Interviewer: The target is a DUF4136 domain-containing protein from Flavobacteriales: MKKFYILLIVLTGLTACTTQQVQVDYDRNINFYSLKTYSINEDSIQLDELDKERFLSILKKQLSQKNLLYSENADIQIQIYPKEYVSKNSNSSVGVGVGGGNYGYRGGFGGGVSFGIPISSKKLNQDFIVQFWQNNQLIWEGILAIQMPYNASPETRDVAMEKGIQKLLKNYPPKTK

The starting binder is an antibody Fv: VH: QVQLQQPGTDLVKPGASVKLSCKASGYTFTRINFHWVKQRPGQGLEWIGNIYRDNGKINQNEKFKNKATLTVDKSSSTAYMHLSSLTSEDSAVYYCAIIRHPTDYWGQGTTLTVSS VL: DIVMTQSQKFMSTSVGDRVSVTCKASQNVDDELAWYQQKPGQSPKALIYSATYRQSGVPDRFTGSGSGTDFTLTISDVQSEDLTEYFCEQKYDTPLTFGGGTKLEIK

Predicted starting complex, target first:
């Protein structure tokens, strides 16, 4: 009992601080329960190959848990737009988005790069816009913003993406009208 | 695909007013943000402002606050821009757009000619 | 207002060359910069988002770079269809503002 609790405390003290923020919107007239298959435009994803493989592997696993199956001729075509940037440790923003500024269509999500900040205090931001298309109509869109330490380990990156994609798909399929 | 439908041309007299329209299809989310952009021949693009379909909120370039009035019809997903007190300076192509991250969708533009 | 300056209104190049179009912001806009292509009689077409990311379907020969105040659109292996006009736009703060444009012409 006591030894197990000590180990658990050490493990929680070693986990890097990460955050995952999600916004989802969708066409309320679509019966999402009728959609069974998906494809992904993988070649358009502009991300480092290790992070791209990490994101796609996790996404495909979790889509399968939502009873969606990969098919080249699919009900849903998935488009993914990544954005990666480094910011100083500022986390007061309410909205989900990329970069800084006051422009409202992305919300107040602030950020930026400060060259005077020590590397260990910098944050890596990985934002993903994940879009579901049917018959050339955008039917579902999720915005995922992941923040982690700049020097996050591969294990920390794995956990952060897993949690983020889980939040992204948490309420999929959405209820129909 | 997402499409923004605009009338191709409009011809009006100086001093009159005009109401330009922009209908969105293929983008049926509850939060549509319509933008209006002016382009005079041989000149750059000028942002006029934006209006949110769902709540009618407007951000507008101060340069146009006495020239342009933005409205939206939520049920038809159609944005409108009313231009008043027209002069030759208002002769331009007027684009509507959904300007967003990561990608924008642009109408084909309405060419407005103010002719005495 | 944030002023976006494209100092070269016209640039001469040849098919197969490498050309760089520049854009300077009057204040920091982080990476909230887009590049557009506009062909005569057409609406603007988005090429680059967040300063460095290509829109879907945009050829690899288009590359965006920069952050803060200085931005560059580079076209490698210029094709004849690339000889048209390019604009930058900042999406950092309202009013949204565009550069004055750069027309690429045959040398």
């Amino acid at each position: 009992m006591k030894k197990f609790y000590i180990l658990l405390i050490v493990l929680t003290g070693l986990t890097a601080c990460t955050t995952q923020q999600v916004q989802v919107d969708y066409d309320r007239n679509i019966n999402f329960y009728s959609l069974k298959t998906y494809s992904i435009n993988e070649d358009s994803i502009q991300l480092d190959e290790l992070d791209k493989e990490r994101f796609l592997s996790i996404l495909k696993k979790q889509l399968s848990q939502k009873n969606l199956l990969y098919s080249e001729n699919a009900d849903i075509q998935i488009q993914i737009y990544p954005k990666e940037y480094v910011s100083k440790n500022s986390n007061s923003s309410v909205g989900v988005g990329v970069g800084g500024g006051n422009y409202g269509y992305r919300g107040g999500f602030g950020g930026g790069v400060s060259f005077g900040i020590p590397i260990s205090s910098k944050k890596l931001n990985q934002d993903f816009i994940v879009q579901f298309w049917q018959n050339n109509q955008l039917i579902w869109e999720g915005i995922l913003a992941i923040q982690m330490p700049y020097n996050a380990s591969p294990e920390t990156r794995d956990v952060a993406m897993e949690k983020g994609i889980q939040k992204l798909l948490k309420n999929y399929p959405p209820k129909t009208k | 695909q997402v499409q923004l439908q605009q009338p191709g041309t409009d011809l009006v007299k100086p001093g009159a007013s005009v109401k330009l329209s922009c209908k969105a299809s293929g983008y049926t989310f509850t939060r549509i943000n319509f933008h209006w952009v002016k382009q005079r021949p041989g000149q750059g693009l000028e942002w006029i402002g934006n209006i949110y379909r769902d709540n009618g909120k407007i951000n507008q370039n101060e340069k146009f606050k006495n020239k342009a009035t933005l409205t939206v019809d939520k049920s038809s997903s159609t944005a409108y821009m009313h231009l008043s007190s027209l002069t030759s300076e208002d002769s331009a192509v007027y684009y509507c757009a959904i300007i967003r991250h990561p990608t924008d969708y642009w109408g084909q533009g309405t060419t407005l000619t103010v002719s005495s | 207002d944030i002023v976006m300056t494209q100092s070269q209104k016209f640039m001469s190049t040849s098919v197969g060359d490498r050309v760089s179009v520049t854009c300077k912001a009057s204040q920091n806009v982080d990476d909230e910069l887009a590049w557009y292509q506009q062909k005569p009689g057409q609406s603007p077409k988005a090429l680059i988002y967040s300063a460095t990311y290509r829109q879907s379907g945009v050829p690899d020969r288009f590359t965006g770079s920069g952050s803060g105040t200085d931005f560059t659109l580079t076209i490698s292996d210029v094709q004849s269809e690339d000889l048209t006009e390019y604009f930058c736009e900042q999406k950092y703060d309202t009013p949204l503002t565009f550069g004055g444009g750069t027309k690429l012409e045959i040398k």

Where do they meet?

Designer: Mostly along the target's strands. Antibody residues carry HC or LC, for heavy or light chain, while unlabelled residues are the target's. Numbering is sequential along each chain. CDR-H1 lies against Asp25 to Asp27 and Leu138 to Glu141, CDR-H3 reaches Tyr81, Ile129 and Glu141, and the LC gathers around Lys83. Every structure and binding effect we discuss is computed rather than measured.

Interviewer: The first design combines HC I99F and LC T52S. HC Ile99 has no stable contact, and LC Thr52 grazes Gln46. What is expected relative to the reference, meaning the best design so far?

Designer: Binding is likely impaired. No reliable pose emerges, so the cause is unclear, and the starting antibody remains the reference.

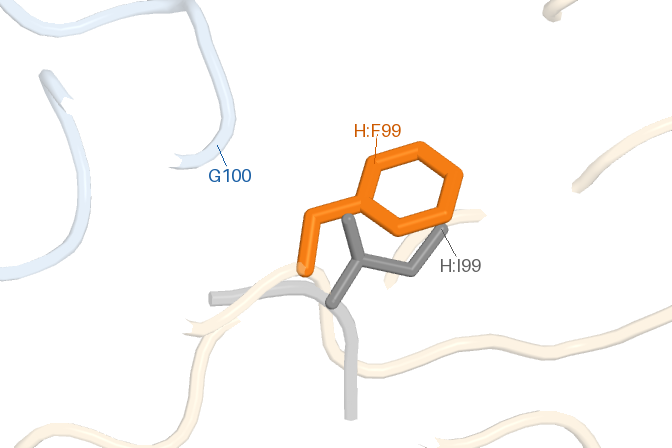
HC I99F is shown near Gly100, with the old side chain gray, the new one orange and target residues blue. In every panel, a dashed line is a polar contact in that particular model; the discussion ignores those that don't recur across predictions.

Interviewer: Next come HC T28S and LC Y49L. HC Thr28 hydrogen-bonds to Asp27, while framework residue LC Tyr49 rests against Tyr81 and hydrogen-bonds to the Pro82 backbone. Does this design retain less affinity?

Designer: Yes, it is predicted to retain less. Its placement is uncertain. Both side chains shrink and may lose packing, but neither can be singled out.

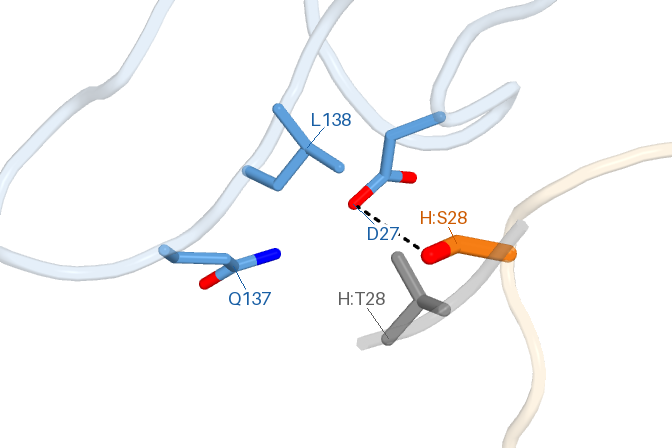
HC T28S is shown with Asp27, Gln137 and Leu138.

Interviewer: Take HC F29I with LC K91N. HC Phe29, in CDR-H1, nestles among Asp25, Tyr26 and Leu138 to Glu141, while LC Lys91, in CDR-L3, has no consistent partner. Is binding poorer?

Designer: No, it is predicted to be stronger, and this becomes the reference. HC Ile29 keeps those neighbours, and in a shifted pose it joins HC Gly26 and HC Thr28 in new backbone hydrogen bonds with Leu138. LC Asn91 finds no steady partner, LC Glu32 loses its Lys83 salt bridge, and LC Tyr49 loses its Pro82 bond. Beta-branched isoleucine may encourage strand-like pairing, though the mutations' effects are not separated.

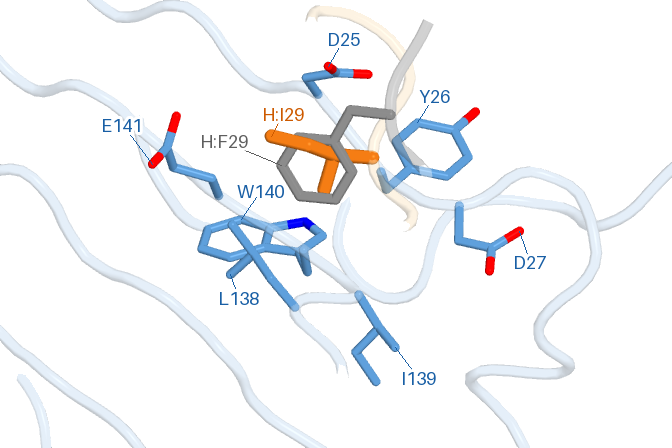
HC F29I is shown among Asp25, Tyr26 and Leu138 to Glu141.

Interviewer: Now HC I29K replaces that isoleucine, and HC N33Y changes a CDR-H1 residue without lasting contacts. Is this worth synthesizing for tighter binding?

Designer: No, it is predicted to bind far worse. There is no dependable pose, but burying a charge where isoleucine fitted could be costly.

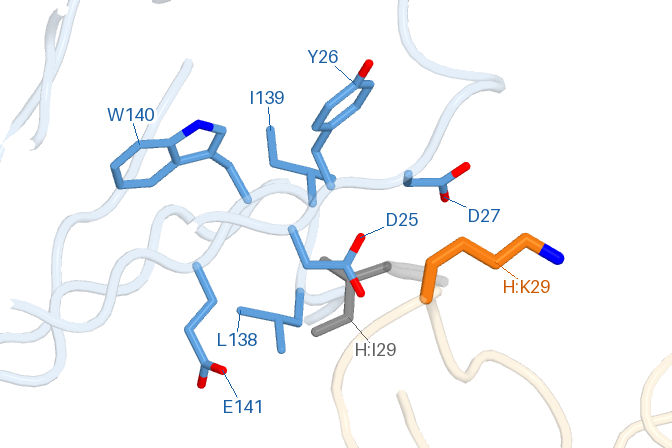
HC I29K is shown with Tyr26, Leu138 and Trp140.

Interviewer: What would you anticipate from HC T28R alone? The threonine touches Gln137 and hydrogen-bonds to Asp27 and the Leu138 backbone.

Designer: A predicted improvement, making this the reference. HC Arg28 keeps the backbone pairing, forms a salt bridge with Asp27 and lies along Ile30 and Gln137. The pose adjusts, bringing HC Arg31 against Tyr103. A long, positive side chain seems well suited to this acidic spot.

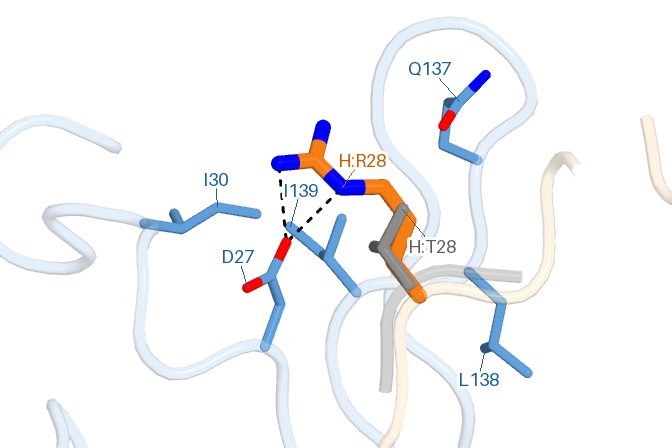
HC T28R is shown with Asp27, Ile30 and Gln137.

Interviewer: Consider HC I29K with HC R100T. HC Ile29 sits between the target's strands, and HC Arg100, in CDR-H3, forms a salt bridge with Glu141. Upgrade or downgrade?

Designer: A large predicted downgrade. HC Thr100 makes no stable contact. HC Lys29 takes over the Glu141 bridge but gives up much of the packing, and backbone bonds to Leu138 and Asn136 disappear. A replacement charge pair apparently cannot compensate.

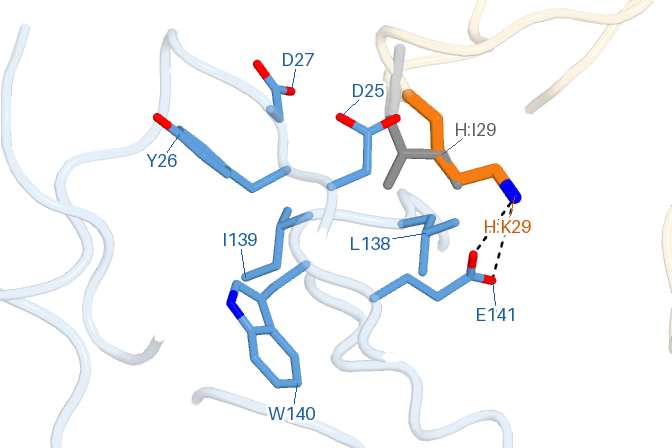
HC I29K is shown with Asp25, Leu138 and Glu141.

Interviewer: HC R28T comes with HC Y52R. HC Arg28 pairs with Asp27, and HC Tyr52, in CDR-H2, leans on Tyr103. What is the expected outcome?

Designer: Likely impaired relative to the reference. HC Thr28 offers Asp27 a hydrogen bond in place of the salt bridge, HC Arg52 has no regular partner, and HC Ile29 loses its Leu138 backbone bond. Either mutation could contribute.

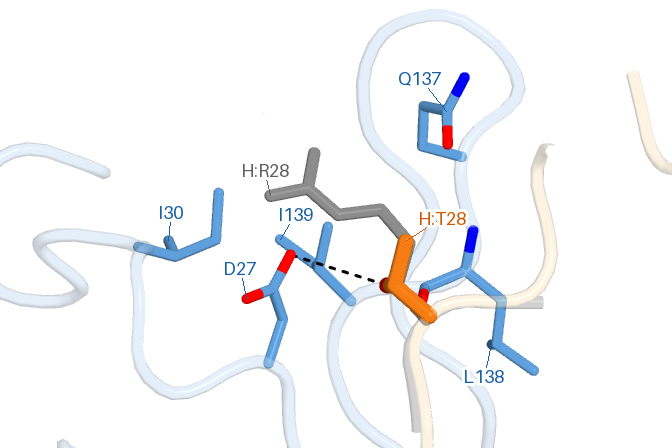
HC R28T is shown with Asp27, Ile30 and Leu138.

Interviewer: HC P102V changes the CDR-H3 proline lying against Tyr81 and Ile129. Does it retain less affinity?

Designer: No, predicted affinity is about the same, so proline stays. Valine keeps those contacts and adds Tyr105, while HC Arg31 and HC Tyr52 leave Tyr103. Either compact, nonpolar residue seems adequate here.

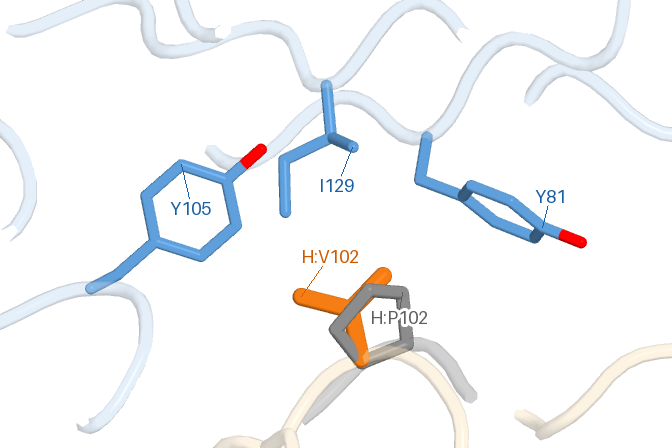
HC P102V is shown with Tyr81, Tyr105 and Ile129.

Interviewer: Take HC I29H with LC D30Y. HC Ile29 has its strand contacts, and LC Asp30, in CDR-L1, touches Gly112. Would a colleague be justified in expecting poorer binding?

Designer: Yes, the prediction is far poorer. HC His29 touches only Asp25 and Leu138, without the backbone bond, while LC Tyr30 meets Gly107 and Phe109. As with lysine, a polar residue seems a poor fit at HC position 29, although neither appears as a lone mutation.

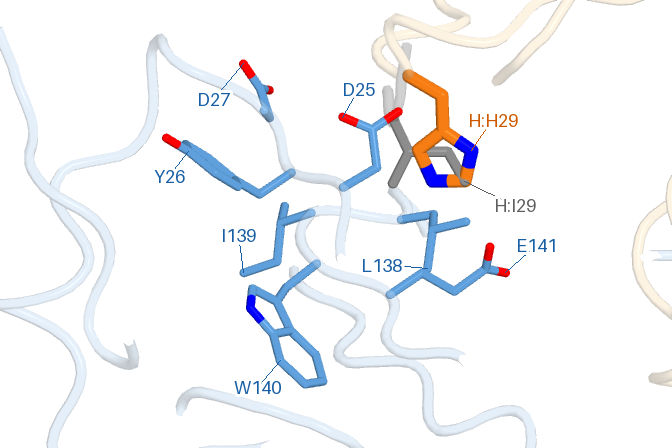
HC I29H is shown with Asp25, Tyr26 and Leu138.

Interviewer: What about HC R31K with LC D31R? HC Arg31 contacts Asp25 and Tyr103, while LC Asp31, in CDR-L1, forms a salt bridge with Lys83 and touches Val113. Is this worth making?

Designer: No, weaker binding is expected. HC Lys31 keeps Asp25 but loses Tyr103. LC Arg31 merely brushes Tyr85, and LC Glu32 loses a salt bridge with Arg106. Reversing the charge beside Lys83 is a plausible contributor.

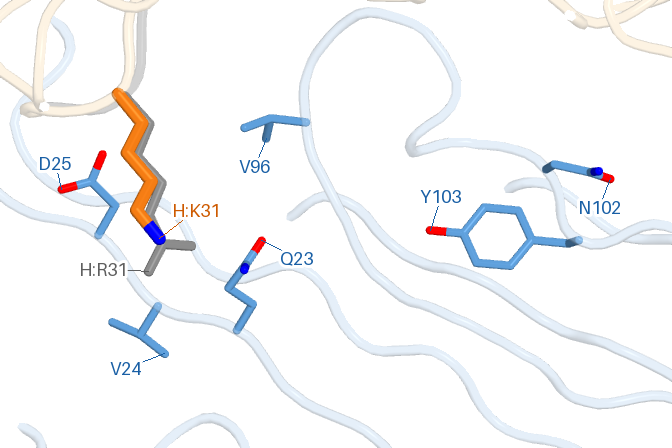
HC R31K is shown with Asp25, Asn102 and Tyr103.

Interviewer: LC Y49F removes the hydroxyl from a tyrosine that now only skims Gln46, Tyr81 and Pro82. What do you anticipate?

Designer: A large decline in predicted binding. Phenylalanine settles against Tyr81, but the antibody shifts, losing HC contacts with Trp133, Asn136 and Leu138. Both replacements at this position lack the hydroxyl, so it may help orient the antibody. The tyrosine's faint contacts don't explain so large an effect.

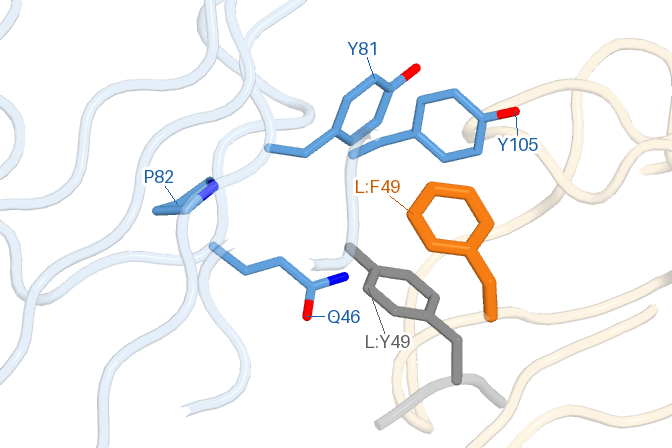
LC Y49F is shown with Gln46, Tyr81 and Pro82.

Interviewer: Now pair HC R28T with LC T94E. The arginine bridges to Asp27, and LC Thr94, in CDR-L3, has no persistent contact. Is that an upgrade or a downgrade?

Designer: A predicted downgrade. HC Thr28 hydrogen-bonds to Asp27 and Leu138 but cannot form the salt bridge. LC Glu94 hardly reaches Arg106, which loses its pairing with LC Glu32. The result fits the earlier advantage of arginine over threonine.

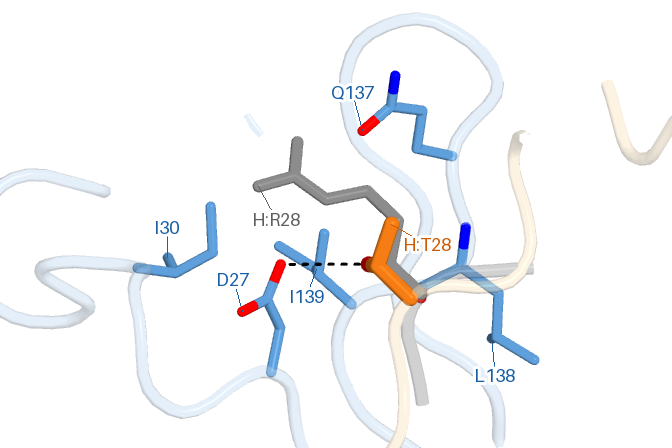
HC R28T is shown with Asp27, Gln137 and Leu138.

Interviewer: HC N59Y alters a CDR-H2 residue with no settled target contact. How should it compare?

Designer: Binding is expected to be comparable, so the reference stands. The tyrosine reaches Gly104 and Tyr105, but touching this glycine-rich, possibly mobile loop may add little.

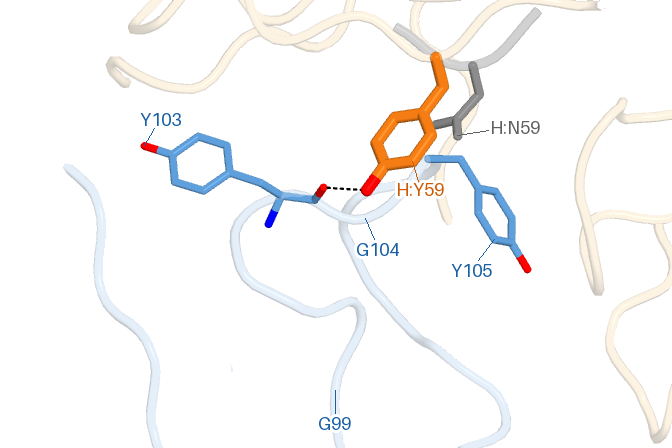
HC N59Y is shown with Tyr103, Gly104 and Tyr105.

Interviewer: HC T103V comes with LC Y92I. HC Thr103, in CDR-H3, rests on Tyr81, and LC Tyr92, in CDR-L3, grazes the target's Ser93. Does this retain less affinity?

Designer: No, it is predicted to hold more, and becomes the reference. HC Val103 lightly touches Gln131 and Glu141, LC Ile92 brushes Tyr105 and Arg106, and HC Tyr52 leaves Tyr103. These contacts don't explain the gain or show which mutation supplies it.

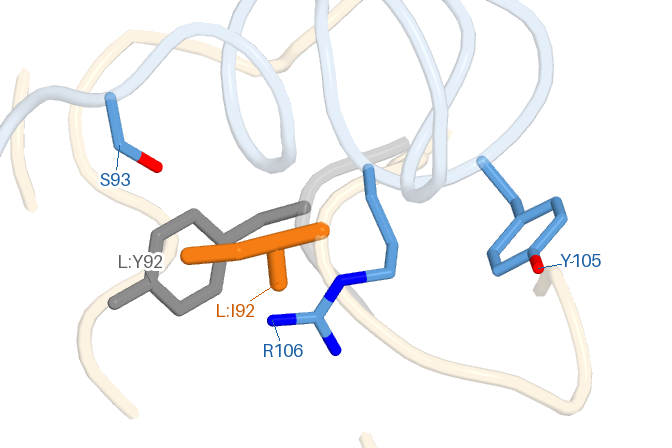
LC Y92I is shown with the target's Ser93, Tyr105 and Arg106.

Interviewer: LC S50W enlarges a CDR-L2 residue lying against Lys83. Is binding poorer?

Designer: No, modelled binding is comparable, and serine stays. The pose shifts, but tryptophan still contacts Lys83, so its bulk apparently buys nothing.

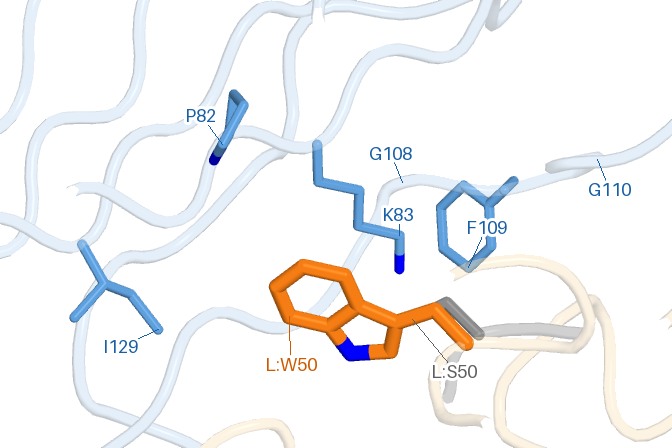
LC S50W is shown with Pro82, Lys83 and Phe109.

Interviewer: Which design is best overall?

Designer: The one carrying HC T28R, HC F29I, HC T103V, LC K91N and LC Y92I. It is predicted to bind far better than the start, with a confidently modelled interface. Its sequence is: VH: QVQLQQPGTDLVKPGASVKLSCKASGYRITRINFHWVKQRPGQGLEWIGNIYRDNGKINQNEKFKNKATLTVDKSSSTAYMHLSSLTSEDSAVYYCAIIRHPVDYWGQGTTLTVSS VL: DIVMTQSQKFMSTSVGDRVSVTCKASQNVDDELAWYQQKPGQSPKALIYSATYRQSGVPDRFTGSGSGTDFTLTISDVQSEDLTEYFCEQNIDTPLTFGGGTKLEIK

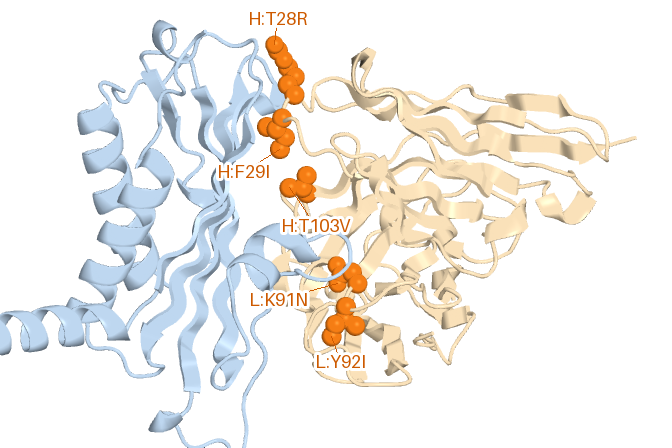
The whole final complex is shown with the target pale blue, the binder pale orange and the mutated side chains as orange spheres.

Interviewer: So what does this target want from a binder?

Designer: The predictions favor a CDR-H1 backbone paired with Leu138, a branched, nonpolar isoleucine at HC position 29, and a long, positive arginine at HC position 28 facing Asp27. They favor keeping HC Arg100 opposite Glu141, LC Asp31 opposite Lys83, a compact nonpolar residue at HC position 102 and tyrosine at LC position 49. HC Val103 and LC Ile92 are supported only as a pair. The evidence is cleanest for HC Arg28 and LC Tyr49, where single mutations isolate the effect.

They disfavor polar residues at HC position 29, disrupted salt bridges and loss of the LC Tyr49 hydroxyl. Extra aromatic bulk at HC position 59 or LC position 50 brings no predicted benefit.